# Reading a Binder Interface, One Mutant at a Time

A tyrosine stands out at this site: it sits on an exposed strand of the target, with an arginine and two acidic residues close by in the sequence and greasy side chains around it. A binder here has to satisfy both the oil and the charge. The target is glucose-1-phosphate thymidylyltransferase from Chloroflexota, possibly a single domain of it, and the binder is a 63-residue miniprotein.

Target sequence: MVRHGAYVRENVIMLAGSTLGHASEAKNALLLPHAAAPHFAYVGDSILGHRVNLGAGTKLSNLGILSAKDAATGKRPTIKLVIEDREYDTGLTKFGAILGDDTQTGCNAVLNPGCIIGPRTLVYANTSLRKGYHPADSIIKLRQNVRAMGRE

Starting binder sequence: MLWELKAPKGFNMSSRFLLLLYSNIFQLLDKKEDSETTFSFDGIKYKIEVDYKNRIIELKEIN

Folding the sequences together gives this model.
């Protein structure tokens, strides 16, 4: 389902029951059955597993701040990813994330390029998750130290 | 541009398989024409066919 106000860019593949909701944007993305990016999410160069849910405002970043063209060749190197101790060359110059089945993110989560998250994992709101393999059945927590103080 | 993926029921969902599937699909889509490729995973051979005009991608298990 592509809801009103969603932005479907290049090469979006959505399987049965998947949802791209209001103000969400996708490009070069594969959404498996019942995966949802229902509110204000960015899904670029990424794969959402079955029944994945992205909390509102989740961004799957697909180009790192330090990713630059080689000055001598003018080409970016291909993205290499490590999954369960084995390295894979994607053959691609951009890549976002893979989220395994039944994984959920809280609101405003940021998955930095190359996040591979195993199934049945929970990512707390406002987490900025680094590149790498994050095993299945995990809770990725962000602890905040928030204090209420009087206004002077 | 929205694409349809036709795939067999219950195909593999491991992160490794999904990465291979994604990489093969999107390399074919970059050709901007009808195209196909094969790949193997865990002793099973798969074929991907792209019908570029109709925006259909088909994944098949082959022997």
């Amino acid at each position: 389902m592509v809801r009103h106000g969603a932005y479907v860019r290049e090469n979006v593949i959505m399987l049965a029951g998947s949802t791209l909701g209001h103000a969400s944007e996708a490009k070069n993305a594969l959404l498996l059955p019942h995966a949802a990016a229902p509110h204000f999410a960015y899904v670029g160069d990424s794969i959402l597993g079955h029944r994945v849910n992205l909390g509102a405002g989740t961004k799957l970043s697909n180009l790192g701040i330090l990713s630059a063209k080689d000055a001598a060749t003018g080409k970016r190197p291909t993205i290499k990813l490590v999954i369960e101790d084995r390295e894979y060359d994607t053959g691609l110059t951009k890549f976002g994330a893979i989220l395994g089945d039944d994984t959920q993110t809280g609101c405003n989560a940021v998955l930095n390029p190359g996040c591979i998250i195993g199934p049945r994992t929970l990512v707390y709101a406002n987490t900025s998750l680094r590149k790498g393999y994050h095993p299945a059945d995990s809770i990725i927590k962000l602890r905040q130290n928030v204090r209420a103080m009087g206004r002077e | 541009m929205l694409w349809e993926l036709k795939a067999p029921k219950g195909f593999n969902m491991s992160s490794r398989f999904l990465l291979l599937l994604y990489s093969n699909i999107f390399q074919l889509l970059d050709k901007k024409e009808d195209s196909e490729t094969t790949f193997s995973f865990d002793g099973i051979k798969y074929k991907i066919e792209v019908d570029y005009k109709n925006r259909i991608i088909e994944l098949k298990e082959i022997n």

The tyrosine is target Tyr88. Near it lie target Glu84, Asp85 and Arg86, along with the nonpolar Ile83, Ile98 and Phe95. In the starting design, binder helix 1 covers this patch, while the binder's first residues run beside target Arg9 to Val12 and bond to them backbone to backbone.

Structures and binding changes alike are a model's predictions, and nothing here has been measured in a lab. Each mutant is compared with the parent sequence, the best design so far, and replaces it only if its predicted binding is stronger.

## 1. M1N and F26M

This mutant changes Met1, in the N-terminal loop, to Asn and Phe26, on helix 1, to Met. It comes out ahead in the prediction, and both changes carry forward. Position 1 keeps its backbone hydrogen bonds to target Arg9 and Val12 and trades the one to Asn11 for one to Val8. Met26 still touches target Asn11 and Asn28 but leaves Ile13, and binder Trp3 loses a hydrogen bond to Asn11. These contacts don't explain the gain, and the two changes can't be told apart.

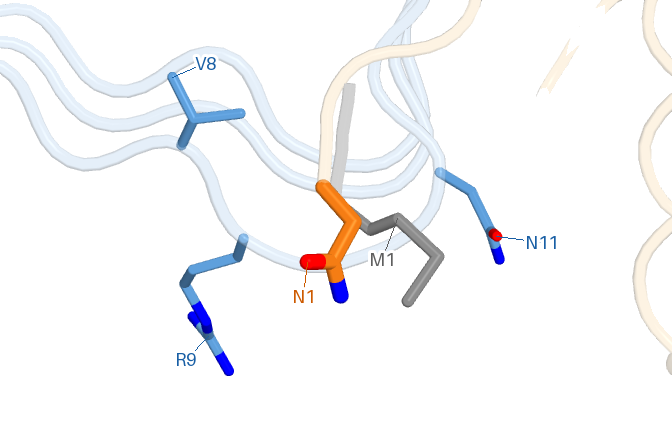
M1N near target Val8, Arg9 and Asn11, with the old side chain gray, the new one orange and the target's residues blue. Only one of the repeated predictions is pictured each time, with dashes for its possible hydrogen bonds; some don't hold up in repeat predictions, and the text doesn't count them.

## 2. M13T

Here Met13, in the loop before helix 1, becomes Thr. Predicted binding is stronger, and Thr13 joins the parent sequence. The methionine rests against target His50 alone. The threonine keeps that contact, adds Leu32, and hydrogen-bonds to Asp101. A small polar side chain probably suits a spot beside an acidic residue better than a purely greasy one.

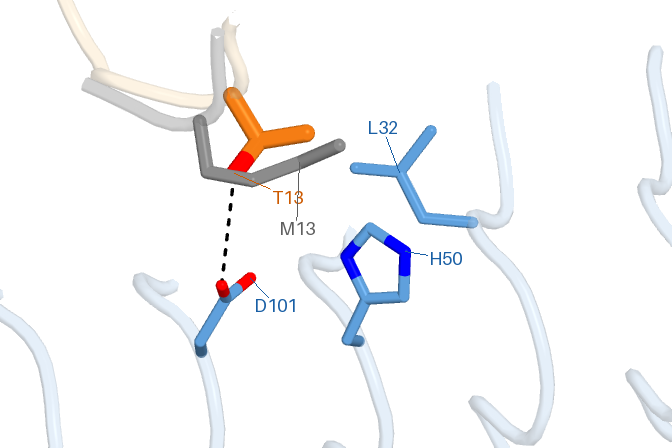
M13T beside target Leu32, His50 and Asp101.

## 3. L19V

Leu19, on the face of helix 1 that meets the target, is shortened to Val. The predicted effect is close to nil, so the parent keeps Leu19. The leucine reaches target Leu81, Ile83, Tyr88, Thr90, Phe95 and Ile98; the valine holds only Ile83, Tyr88 and Ile98. Binder Arg16 loses its salt bridge with Asp85, while the Gln27 side chain gains a hydrogen bond to the backbone of Thr90. Those gains and losses may roughly cancel.

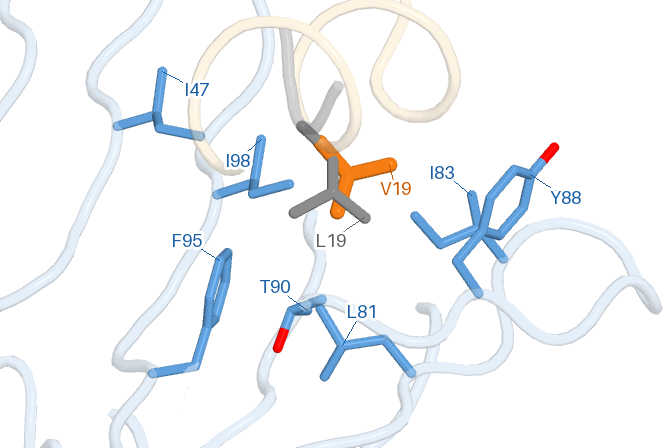
L19V among target Ile47, Leu81, Ile83, Tyr88, Thr90, Phe95 and Ile98.

## 4. Y22D, S23N and I57V

Two changes fall on helix 1, Tyr22 to Asp and Ser23 to Asn, and one on strand 4, Ile57 to Val. The modelled interaction gets far weaker. Tyr22 lies against target Asn28, Asp45, Ile47, Leu92 and Phe95, and its side chain bonds to the backbone of Asn28; Asp22 keeps only Ile47. Asn23 retains the serine's bond to the Thr90 backbone, and Val57 hardly meets Ile13. Swapping a large aromatic for a small charged residue is the likeliest cost, though the trio isn't separated.

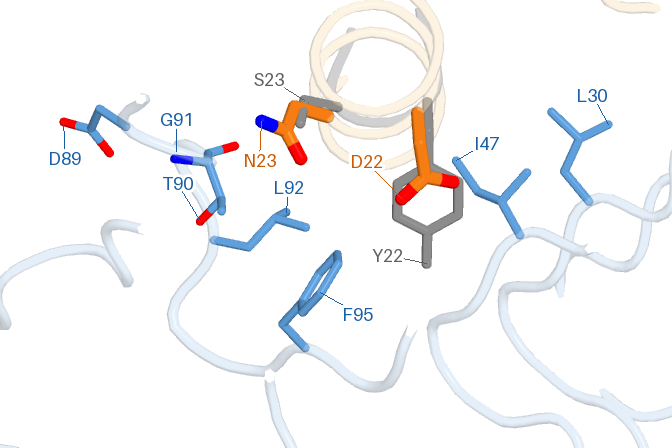
Y22D and S23N near target Leu30, Ile47, Asp89, Thr90, Gly91, Leu92 and Phe95.

## 5. L5I, R16Y and S23Y

This mutant changes Leu5 on strand 1 to Ile, and Arg16 and Ser23 on helix 1 to Tyr. It falls far behind in the prediction. Ile5 keeps the leucine's contacts with target Ile13 and Leu15. Tyr16 still touches Ile83 and Tyr88 but gives up the arginine's salt bridges with Glu84 and Asp85 and its hydrogen bond to Tyr88. Tyr23 gains Gly91 and Leu92 but loses the serine's bond to the Thr90 backbone. Losing a positive charge beside two acids probably hurts, but no single change can be blamed.

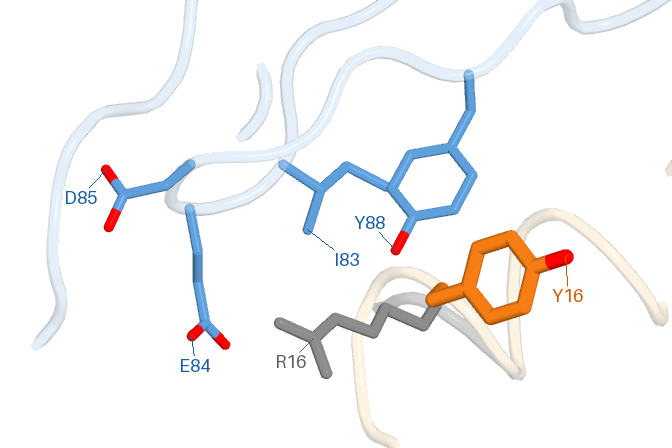
R16Y facing target Ile83, Glu84, Asp85 and Tyr88.

## 6. L2V, M26Q and L29K

Leu2 in the N-terminal loop becomes Val, while Met26 and Leu29 on helix 1 become Gln and Lys. Predicted binding is far weaker. Val2 keeps target Met14 but swaps Val12 for Val8. Gln26 has only marginal contact with Asn11, Asn28 and Leu92. Lys29 stays against Asn11 and adds a side-chain bond to its backbone. The polar glutamine may be a poor stand-in for a greasy methionine, yet the three changes arrive together.

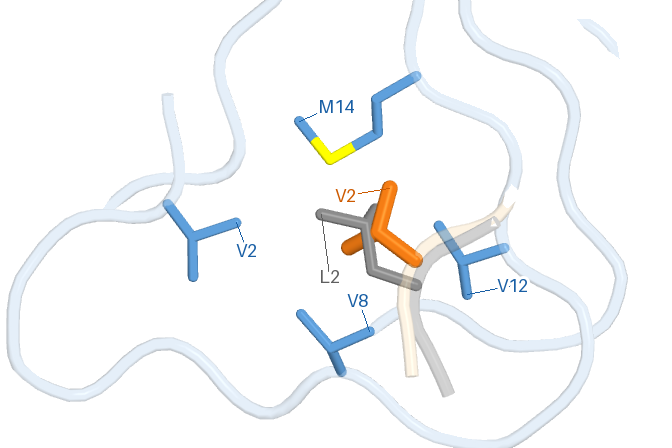
L2V near target Val2, Val8, Val12 and Met14.

## 7. D51E

Asp51, on strand 3 of the binder, becomes Glu. The prediction shows no real difference, and the parent sequence stands. Neither residue has a steady contact with the target, and the negative charge is the same, so little change is to be expected.

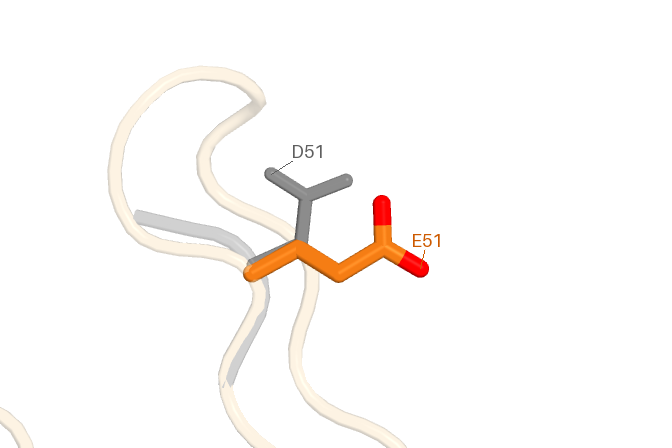
D51E, with no target residue close enough to be drawn.

## 8. L2I and R16K

The mutant pairs Leu2 to Ile in the N-terminal loop with Arg16 to Lys on helix 1. It scarcely moves the predicted binding. Ile2 keeps target Met14 and exchanges Val12 for the target's own Val2. Lys16 holds the salt bridge with Glu84, the hydrogen bond to Tyr88 and the contact with Ile83, losing only the bridge to Asp85 and some contact with Glu84. Lysine probably serves because it keeps the positive charge.

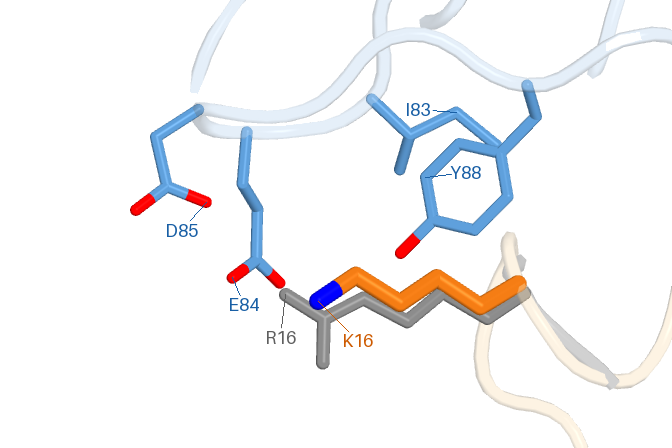
R16K with target Ile83, Glu84, Asp85 and Tyr88.

## 9. S15P, L19V and D30Q

All three changes are on helix 1: Ser15 to Pro near its start, Leu19 to Val, and Asp30 to Gln. The mutant comes out ahead, and all three enter the parent sequence. Pro15 leaves target Ile83 for Pro119. Val19 again keeps Ile83, Tyr88 and Ile98, and Gln30 only grazes Leu92. Nearby, binder Leu20 now meets Tyr88 and Met26 meets Leu92, while Arg16 loses its bridge to Asp85 and Ser23 its bond to the Thr90 backbone. Since L19V alone is neutral, the gain probably rests on S15P, D30Q or the combination.

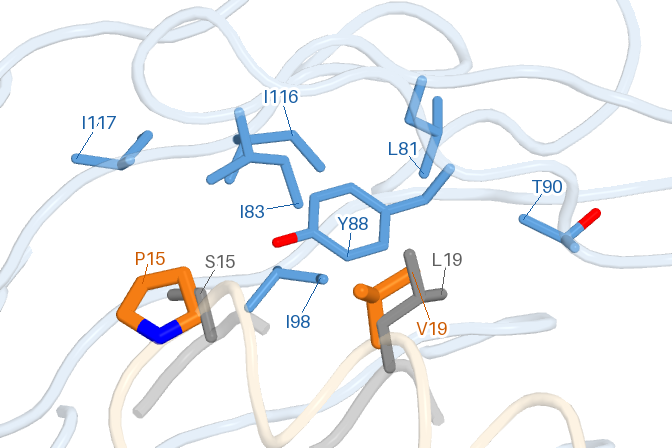
S15P and L19V among target Leu81, Ile83, Tyr88, Thr90, Ile98, Ile116 and Ile117.

## 10. Q30E, I48V and D51E

One change is on helix 1, Gln30 to Glu, and two are on strand 3, Ile48 to Val and Asp51 to Glu. Predicted binding is essentially level with the parent's. Glu30 grazes target Leu92 just as the glutamine does, and positions 48 and 51 have no steady contact before or after. The interface gives these changes little to act on.

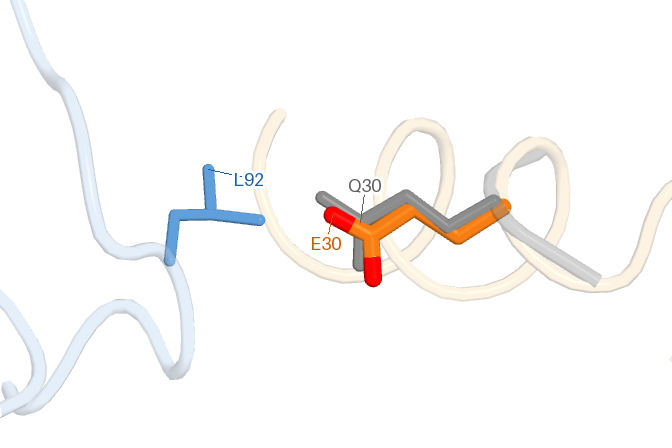
Q30E beside target Leu92.

## 11. S40T and N54K

Ser40 on strand 2 becomes Thr, and Asn54 in a loop becomes Lys. The modelled interaction neither strengthens nor weakens noticeably. Both positions lie away from the target, with no steady contact in either version, so even an added positive charge at 54 leaves no clear mark.

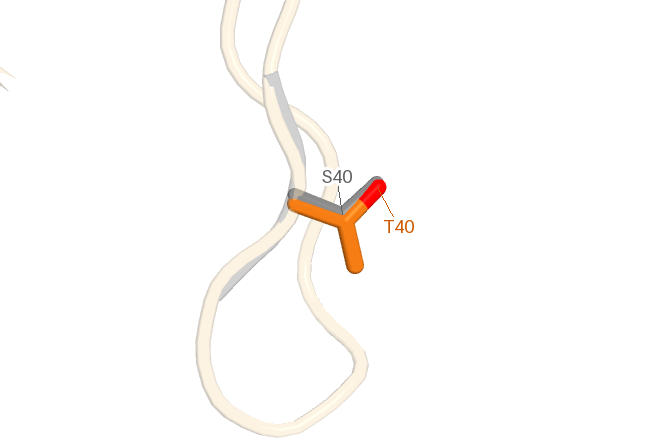
S40T, with no target residue close enough to be drawn.

## 12. N1P and Q30N

Asn1 in the N-terminal loop becomes Pro, and Gln30 on helix 1 becomes Asn. The mutant is on a par with its parent. Pro1 loses the asparagine's contacts with target Arg9 and Glu10 but keeps the backbone hydrogen bond to Val12. Asn30 still just grazes Leu92. At position 1 the backbone may matter more than the side chain.

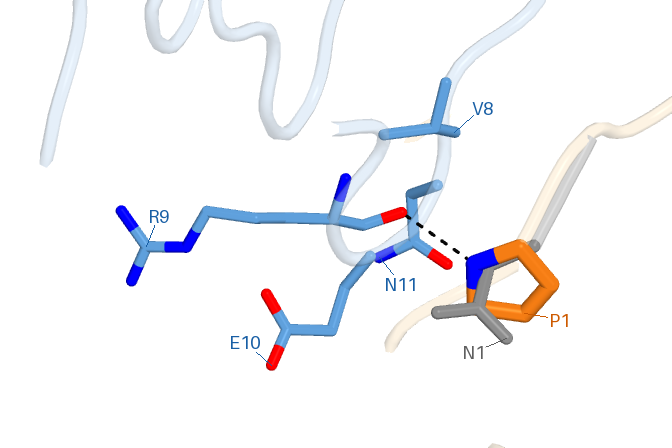
N1P near target Val8, Arg9, Glu10 and Asn11.

## 13. E33K

Glu33, in a binder loop, becomes Lys, which reverses its charge. The predicted effect is negligible. Neither side chain has a steady contact with the target, so the reversal probably happens too far away to count.

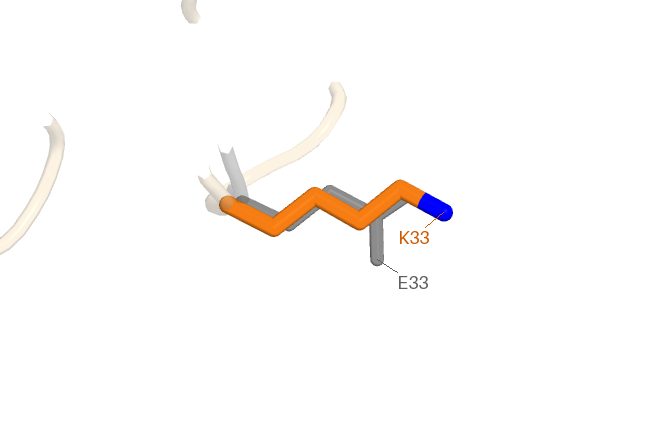
E33K, with no target residue close enough to be drawn.

## 14. Q30E

Gln30, on helix 1, becomes Glu, this time alone. Predicted binding holds steady. Glutamate, like glutamine, has only a fringe contact with target Leu92. The result agrees with mutant 10: a negative charge here brings neither clear benefit nor clear harm.

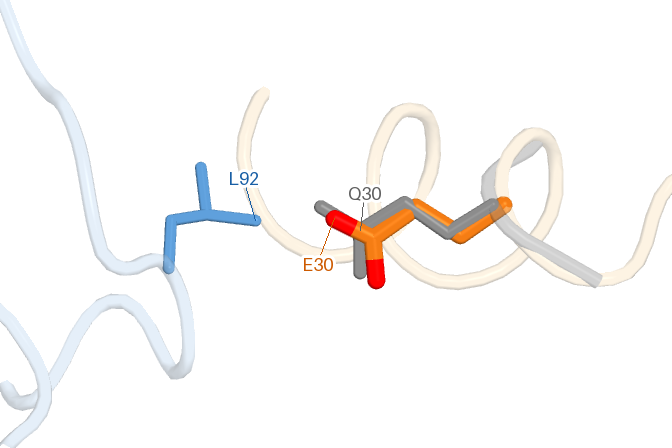
Q30E, changed alone, beside target Leu92.

## 15. L2N

Leu2, in the N-terminal loop, becomes Asn. The prediction puts the mutant level with the parent. Asn2 gives up target Val12 but stays against Met14, and its side chain hydrogen-bonds to the Met14 backbone. Binder Trp3 gains Ile13, while Asn1 loses its backbone bond to Val12. The new polar bond may offset the lost greasy contact.

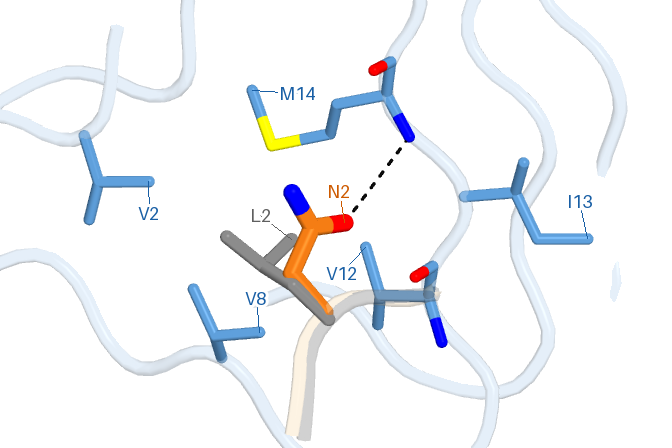
L2N near target Val2, Val8, Val12, Ile13 and Met14.

## 16. V19M and Y22F

Two helix 1 residues change: Val19 to Met and Tyr22 to Phe. The modelled interaction is about as strong as before. Met19 touches the same target residues as valine: Ile83, Tyr88 and Ile98. Phe22 loses the side-chain bond to the Asn28 backbone but keeps all the tyrosine's other neighbours and adds Ala29, Leu30 and Ser46. An aromatic ring seems to be enough here, with or without the hydroxyl.

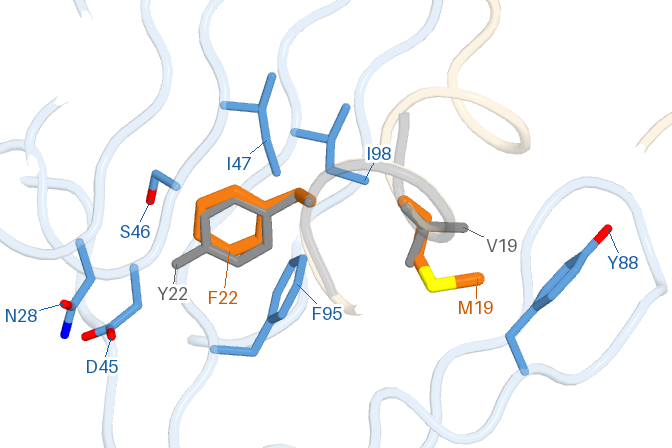
V19M and Y22F among target Asn28, Asp45, Ser46, Ile47, Tyr88, Phe95 and Ile98.

## 17. T13M and V19A

Thr13, before helix 1, returns to Met, and Val19 on the helix shrinks to Ala. The mutant comes out behind in the prediction. Met13 keeps target His50 but loses Leu32 and the hydrogen bond to Asp101. Ala19 touches only Tyr88, without Ile83 or Ile98. Both losses plausibly contribute, the first echoing mutant 2 in reverse, but their shares are unknown.

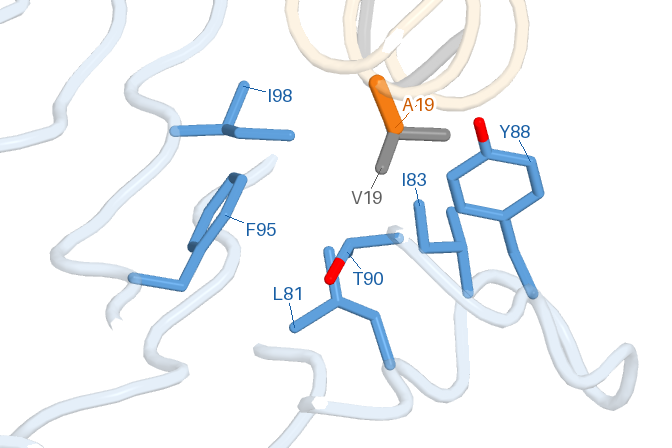
V19A near target Leu81, Ile83, Tyr88, Thr90, Phe95 and Ile98.

## 18. W3S, R16K and I25F

Trp3 in the N-terminal loop becomes Ser, while Arg16 and Ile25 on helix 1 become Lys and Phe. Predicted binding is weaker. Ser3 keeps the backbone bond to target Val12 but loses contact with Asn11. Lys16 gains a salt bridge with Glu84 and no longer crowds the like-charged Arg86, though it loses the hydrogen bond to Tyr88. Phe25 keeps Ile13 and adds Leu30. The lost tryptophan is a reasonable suspect, but not an isolated one.

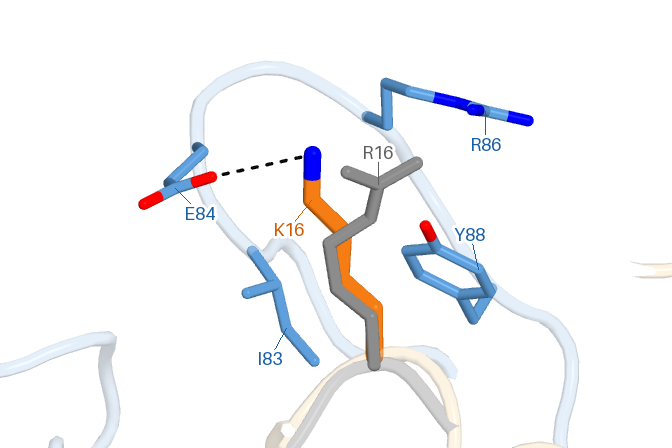
R16K near target Ile83, Glu84, Arg86 and Tyr88.

## 19. N1M

Asn1, in the N-terminal loop, goes back to Met. The prediction finds nothing to choose between the two. Met1 loses the side-chain contacts with target Arg9 and Glu10, keeps the backbone bond to Val12 and adds one to Arg9. As with proline, the backbone link survives, which may be why the swap is tolerated.

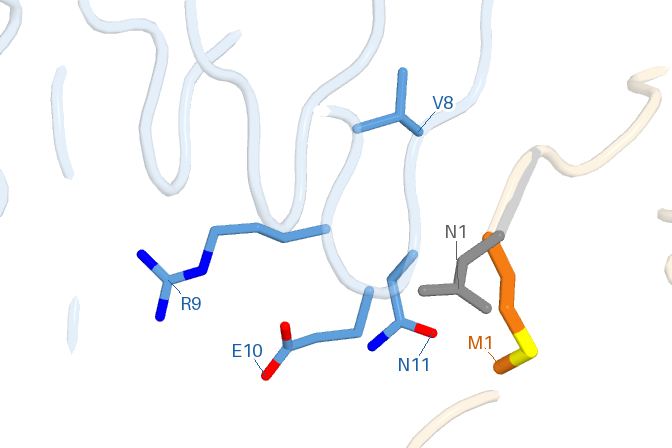
N1M near target Val8, Arg9, Glu10 and Asn11.

## The best design

The best design overall is mutant 9, which carries M1N, M13T, S15P, L19V, F26M and D30Q. Its predicted binding is far stronger than the starting design's, and the model is confident in the interface. Whether it binds in reality is unknown.

Final binder sequence: NLWELKAPKGFNTSPRFLVLLYSNIMQLLQKKEDSETTFSFDGIKYKIEVDYKNRIIELKEIN

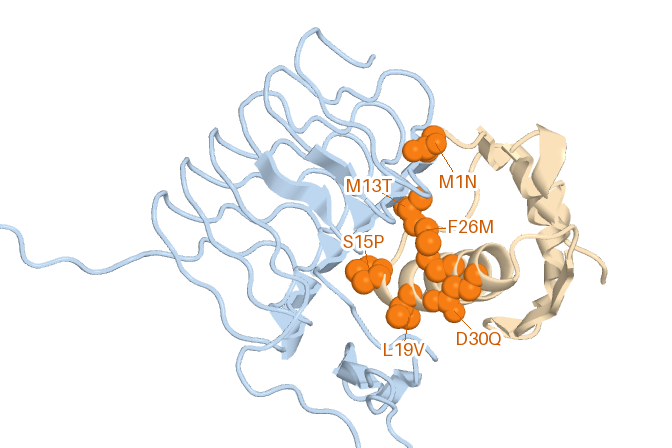
The whole final complex, with the target pale blue, the binder pale orange and the side chains that differ from the start shown as orange spheres.

## What this target wants from a binder

The predictions favor a helix with a greasy, partly aromatic face and a positive charge at one edge. Position 22 wants an aromatic ring: Tyr and Phe do equally well, while Asp appears in a mutant that fails badly. Position 19 accepts Leu, Val or Met against target Ile83, Tyr88 and Ile98; Ala is probably too small. Position 16 seems to want a positive charge near target Glu84. Lys can replace Arg, though it also appears in one weaker mutant, and Tyr is best avoided.

At position 13, Thr is favored over Met, with target Asp101 as its partner. Pro15 and Met26 belong to winning combinations, so their own shares are uncertain; Gln at 26 looks risky. Keeping Trp3 is prudent, though its value is never tested alone.

The N-terminal loop is more forgiving. Position 1 takes Asn, Pro or Met while its backbone bonds to the target, and position 2 takes Leu, Asn and probably Ile. Positions 30, 33, 40, 48, 51 and 54 barely affect the prediction, so they are places to tune other properties, not to seek affinity. What to avoid, above all, is trading the helix's large greasy or aromatic contacts for small or charged side chains, or removing the positive charge that faces the target's acids.